The starting design was a 64-residue minibinder that lay with its first helix across the strands of its target, a zinc finger Ogr/Delta-type domain-containing protein. Its second helix added contacts with a loop and a strand.

Target sequence: MKMKCPHCDARMHIRTSRAVSLLSRELYLQCPNVECAYTCVAILSAVRTIAPSMRPNPKAYLPVGRTRLLPQNPCQLDLLPG

Starting design: SNSSPDSEENRRFLKAMEKGNIEMIEKIQERMKDGDVSESKRRRYRKNIRNFRREIEEIRAELQ

The predicted pose of the binder on its target:
Amino acid sequence: MKMKCPHCDARMHIRTSRAVSLLSRELYLQCPNVECAYTCVAILSAVRTIAPSMRPNPKAYLPVGRTRLLPQNPCQLDLLPG
Amino acid sequence: SNSSPDSEENRRFLKAMEKGNIEMIEKIQERMKDGDVSESKRRRYRKNIRNFRREIEEIRAELQ
């Protein structure tokens, strides 16, 4: 997966990741440009189902969605201290 | 503990985060040896090093 640094043109490096749920992963991202050095943790998540599974797992439920909406703000989790 | 797959994945994640933060500190310190680096940029680099060090301490505490 290719992701550009939001502060410069460098390609962000996904240094590592871990599962948060069946539908999401936490990613450790680092800009390789030392003049920028932006470093953050991001969430990669499924946001809507286009076609439901023919063999559903209820722990992985995600509603069928309409038009694609881009996830805007993983910072909505910044109110969770732990 | 390394007895659970989730626990092992979490440990791998934290160790890679620690390593990445350490490597960036080292890169910044090497960059600051250059005499061309301005005073305001040096202040920003030092702030970033403090943030990385704080994160490393929290990671190490979690790995205990």

Nothing was measured at the bench; all structures and effects on binding were computed. Swaps are numbered along the binder, and target residues are identified as such.

The first variant, p.Ala16Gly, removed a methyl group that rested on target Thr16. Introduced into the starting design, it produced no net change in predicted binding. Glycine only grazed target Arg15 and Thr16, while contacts gained and lost elsewhere may have balanced out. The starting design remained the current lead.

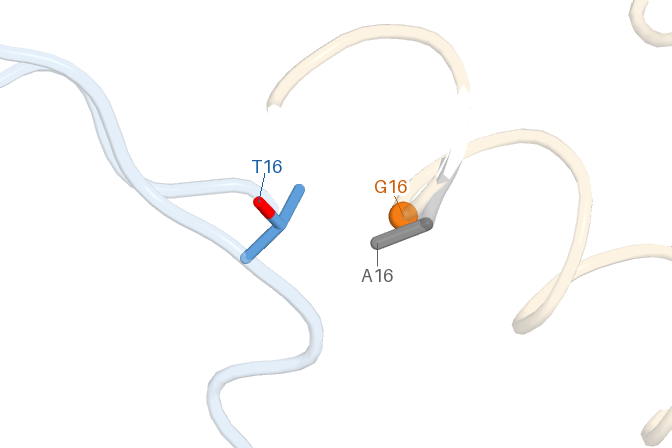
The p.Ala16Gly swap beside target Thr16, with the old side chain gray, the new residue orange and the target blue. Dashes in these pictures mark polar contacts in a single prediction; the text counts only contacts that most of the models share.

The swap p.Leu14Trp enlarged a residue that just brushed target Arg18. The binder was expected to bind about equally well, and the swap was not kept. Tryptophan made the same glancing contact, suggesting a position at the interface's margin.

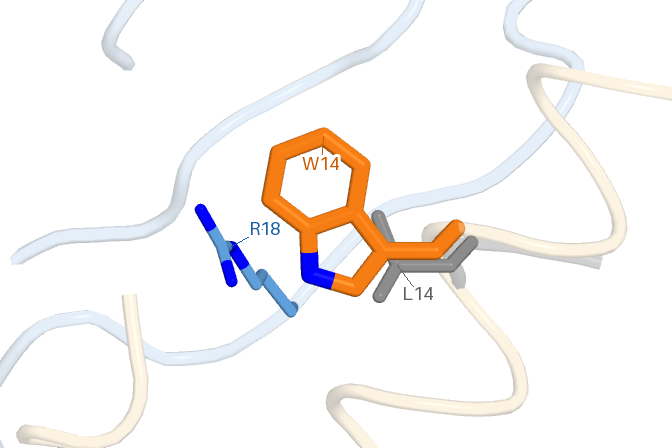
The p.Leu14Trp swap near target Arg18.

Next, p.Leu14Pro altered that marginal position while p.Met17Gly removed a side chain lying against target Tyr28. Carrying both, the binder was predicted to be weaker than the current lead. It could not be placed reliably on the target. Proline and glycine both tend to destabilize helices, and lost methionine packing may also have mattered.

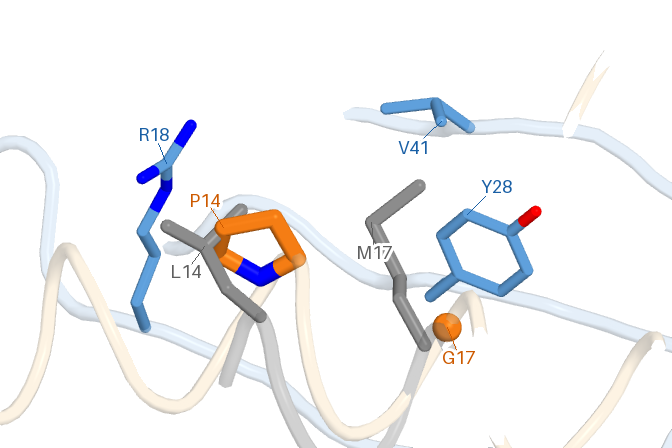
The p.Met17Gly and p.Leu14Pro swaps with target Arg18, Tyr28 and Val41.

The pair p.Met17Glu and p.Glu23Met replaced, respectively, the same partner of target Tyr28 and a salt bridge to target Arg15. Set against the current lead, this variant was computed to be a weaker binder. No dependable binding mode emerged. Putting charge at a packing site and removing it opposite an arginine were both plausible causes.

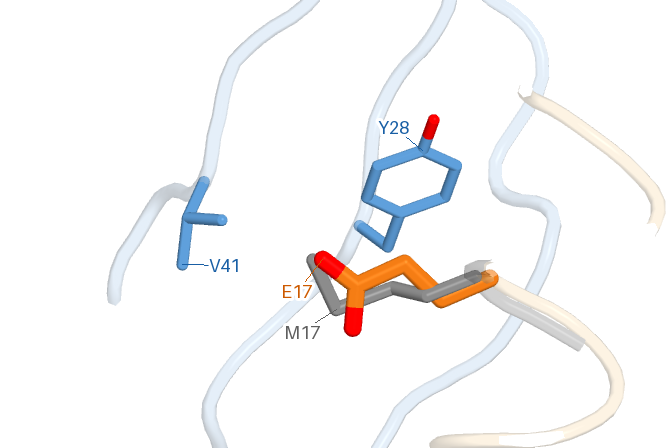
The p.Met17Glu swap with target Tyr28 and Val41.

Another variant combined p.Phe13Leu and p.Asn21Leu. The phenylalanine had nestled among target Thr16, Ser17, Arg18, Glu26 and Tyr28, and the asparagine had hydrogen-bonded to that tyrosine. The predicted effect was weaker binding. The binder's placement became uncertain, perhaps because leucine could supply neither a broad aromatic face nor a side-chain hydrogen bond.

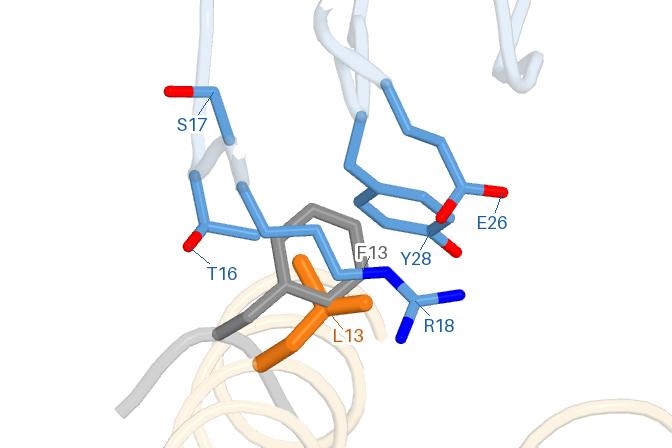
The p.Phe13Leu swap among target Thr16, Ser17, Arg18, Glu26 and Tyr28.

The swap p.Asn21Asp put a charge on that hydrogen-bond partner of target Tyr28, while p.Glu55His changed a second-helix residue with no persistent target contact. Together they produced a gain in predicted binding, and this variant became the current lead. Asp21 kept the hydrogen bonds and His55 found no stable partner, but binder Met24 now reached target Val34 and binder Phe52 reached target Ala37. The helices may have settled more closely, although neither swap could be credited alone.

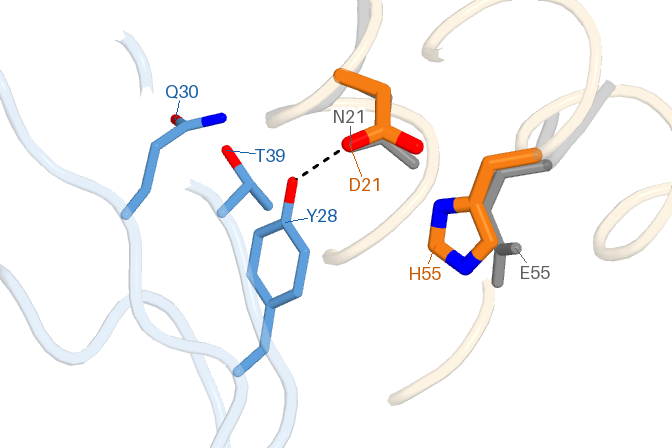
The p.Asn21Asp and p.Glu55His swaps with target Tyr28, Gln30 and Thr39.

With p.Met24Leu, a branched side chain replaced a flexible one spanning target Gln30, Val34 and Ala37. The binder was expected to bind worse. Leucine missed target Val34, and binder Phe52 lost target Ala37, suggesting that methionine's reach suited this surface.

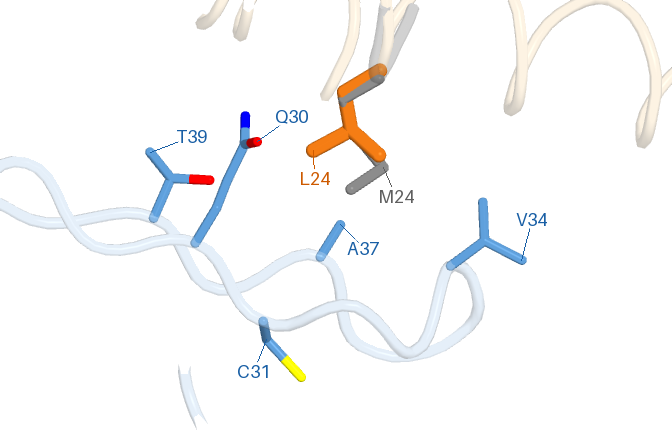
The p.Met24Leu swap with target Gln30, Cys31, Val34, Ala37 and Thr39.

Then p.Phe13Leu was tried alone, removing the ring seated among target Thr16 to Arg18, Glu26 and Tyr28. Carrying it, the binder was predicted to be far weaker than the current lead. No reliable arrangement of the complex remained. The ring appeared to be an anchor that a smaller hydrophobic group could not replace.

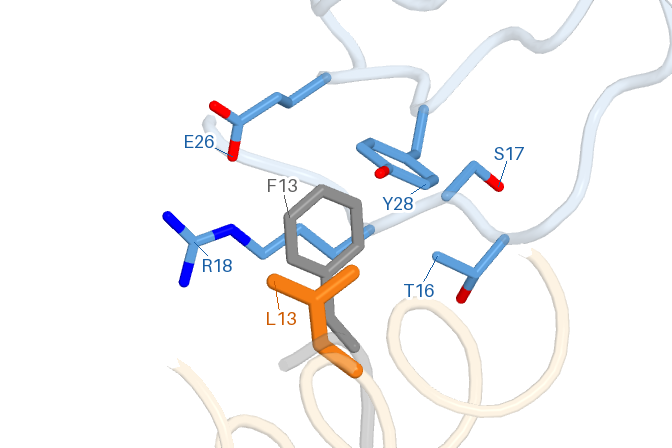
The p.Phe13Leu swap facing target Thr16, Ser17, Arg18, Glu26 and Tyr28.

The reversal p.Asp21Asn, at the hydrogen bond to target Tyr28, came with p.Ile28Tyr, at a binder residue that skimmed target Val34. Set against the current lead, the variant was computed to be a much weaker binder. Its position on the target was unresolved. Because asparagine had been tolerated in the starting design, crowding by the new tyrosine was a reasonable, though untested, explanation.

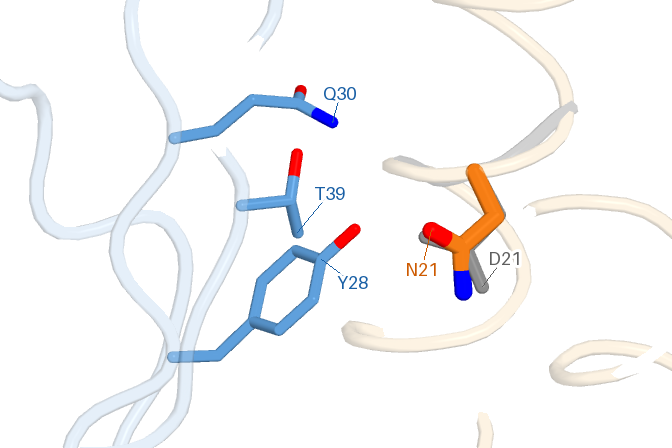
The p.Asp21Asn swap, laid onto the earlier design's pose, with target Tyr28, Gln30 and Thr39.

The swap p.Glu23Asp shortened the acid paired with target Arg15. Modelled binding became neither appreciably stronger nor weaker, and the current lead stood. Aspartate preserved the salt bridge, although binder Phe52 slipped off target Ala37. Charge seemed to matter more here than length.

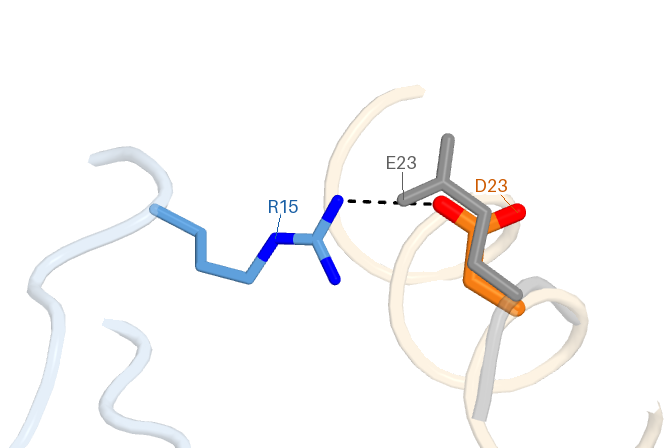
The p.Glu23Asp swap opposite target Arg15.

In another pairing, p.Phe13Leu removed the ring from the target's strands and p.Asp21Phe replaced the acid bonded to target Tyr28. Introduced into the current lead, they produced a large loss in predicted binding. No trustworthy placement was found. Losing Phe13 had been similarly damaging alone, so the second swap's contribution was unclear.

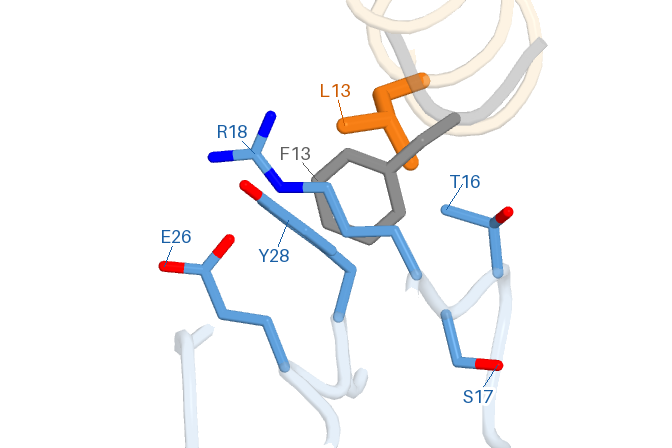
The p.Phe13Leu swap with target Thr16, Ser17, Arg18, Glu26 and Tyr28.

The swaps p.Phe13Lys and p.Phe52Met replaced both that ring and one resting on target Ala37 and Thr39. The binder was expected to bind far worse. Its binding mode was again undefined. Lysine probably fitted poorly, lacking a ring and bringing positive charge near target Arg18, but the methionine's share could not be separated.

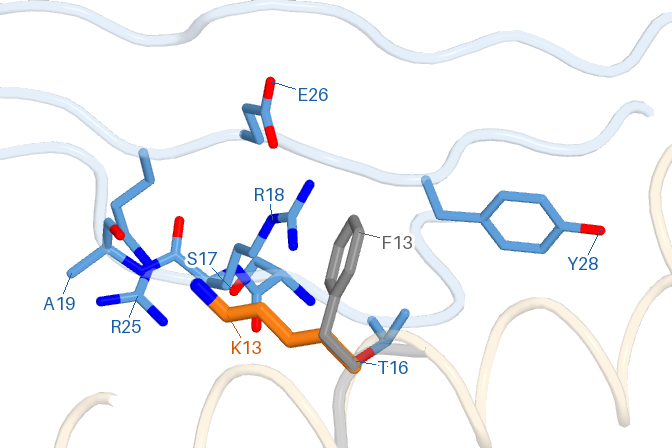
The p.Phe13Lys swap, laid onto the earlier design's pose, with target Thr16 to Ala19, Arg25, Glu26 and Tyr28.

Next came p.Gly20Ala and p.Tyr45Phe. The glycine had made a backbone hydrogen bond to target Gln30, and the tyrosine a hydrogen bond to target Glu35. Carrying both swaps, the binder was predicted to be stronger, and it became the current lead. Ala20 lay against target Arg15 and Tyr28, and Phe45 against target Glu35. Binder His55 now packed with and hydrogen-bonded to target Tyr28, which lost its backbone hydrogen bond with binder Asp21, and binder Ile28 replaced Met24 against target Val34. The added packing may have outweighed the lost bonds, though neither swap was tested alone.

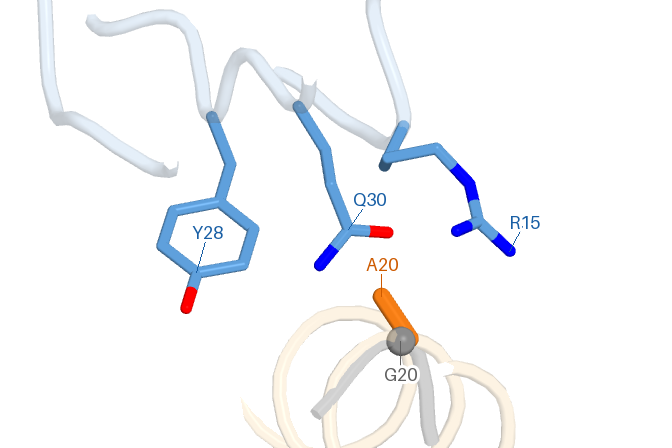
The p.Gly20Ala swap with target Arg15, Tyr28 and Gln30.

The swap p.Glu23Asp, at the bridge to target Arg15, returned alongside p.Arg31Pro, which removed an arginine resting on target Val34 and salt-bridged to target Glu35. The computed effect was weaker binding. Aspartate held its bridge, but proline made no lasting contact, and binder Ile28 lost target Val34. Since aspartate had earlier been neutral, proline was the likelier cause, through lost contacts and perhaps a distorted helix.

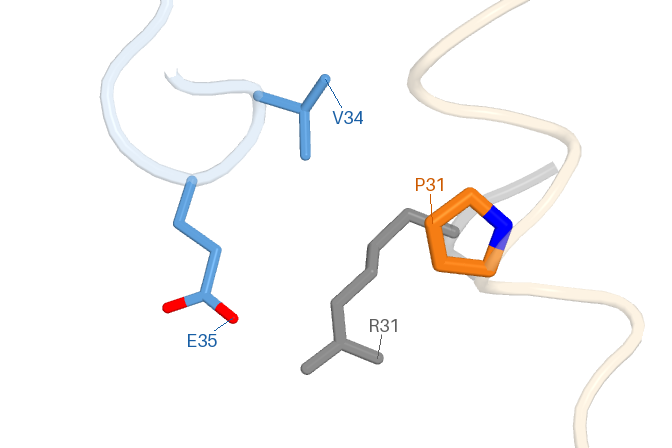
The p.Arg31Pro swap beside target Val34 and Glu35.

Then p.Ala16Gly was revisited, again removing the methyl group on target Thr16. Set against the current lead, this variant was a stronger predicted binder and took its place. Glycine scarcely touched the threonine, and the contacts did not explain the gain. The swap's earlier neutrality suggested that its effect depended on the surrounding sequence.

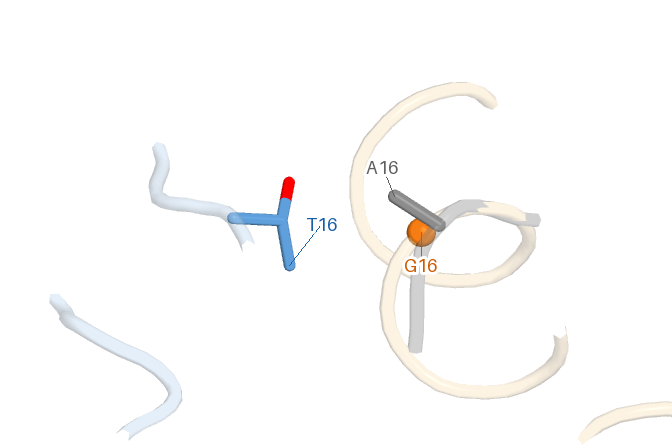
The p.Ala16Gly swap next to target Thr16.

The swap p.Glu9Tyr was combined with p.His55Val. The glutamate had lain against target Arg18, hydrogen-bonded to the backbone of target Ala19 and formed a salt bridge with target Arg25; the histidine had packed with and bonded to target Tyr28. The predicted effect was weaker binding. Tyr9 retained those neighbors but exchanged the salt bridge for a hydrogen bond, and Val55 hardly reached target Tyr28. New contacts from binder Asp21 to target Tyr28 and Gln30 apparently did not compensate, and either swap could have been responsible.

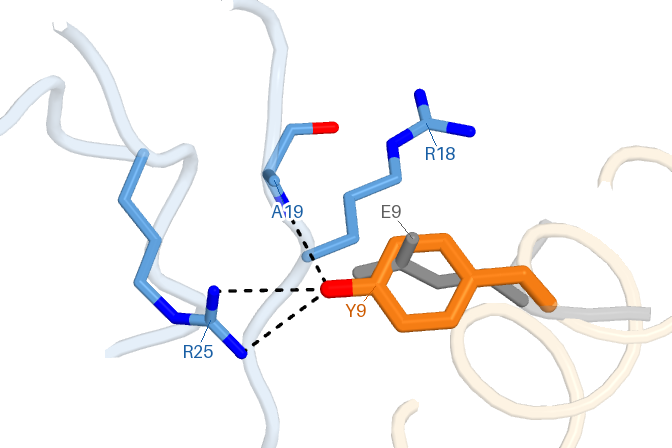
The p.Glu9Tyr swap with target Arg18, Ala19 and Arg25.

The best design overall carried p.Ala16Gly, p.Gly20Ala, p.Asn21Asp, p.Tyr45Phe and p.Glu55His. It was predicted to bind far better than the starting design, with a confidently modelled interface.

Final design: SNSSPDSEENRRFLKGMEKADIEMIEKIQERMKDGDVSESKRRRFRKNIRNFRRHIEEIRAELQ

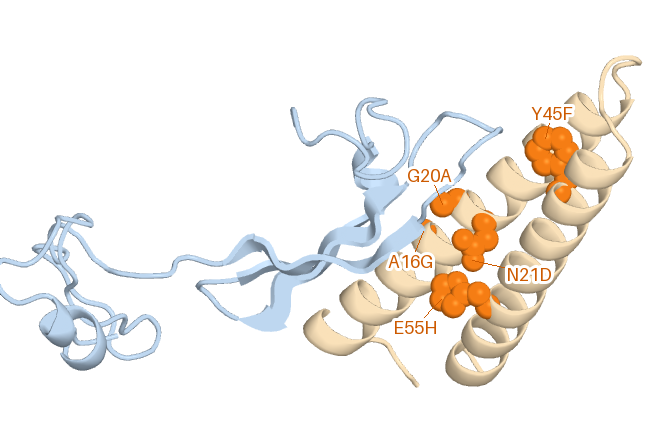
The final complex, with the target pale blue, the binder pale orange and the side chains that differ from the start as orange spheres.

The predictions favored a binder anchored on the target's strands by an aromatic Phe13. Around target Tyr28 they favored nonpolar packing from Met17 and a small Ala20, with hydrogen bonds from Asp21 and His55, although these positions were changed only in paired swaps. Acids at binder positions 9 and 23 complemented target Arg25 and Arg15, while binder Arg31 and Lys41 paired with target Glu35, against which Phe45 rested. A long, flexible Met24, with Ile28 and Phe52, covered the target patch of Gln30, Val34, Ala37 and Thr39. Glycine at binder position 16 helped only in the later background. The predictions disfavored leucine at positions 13 and 24, along with variants that put proline in the first helix, added bulk at position 28, or gave up Met17 or a salt bridge.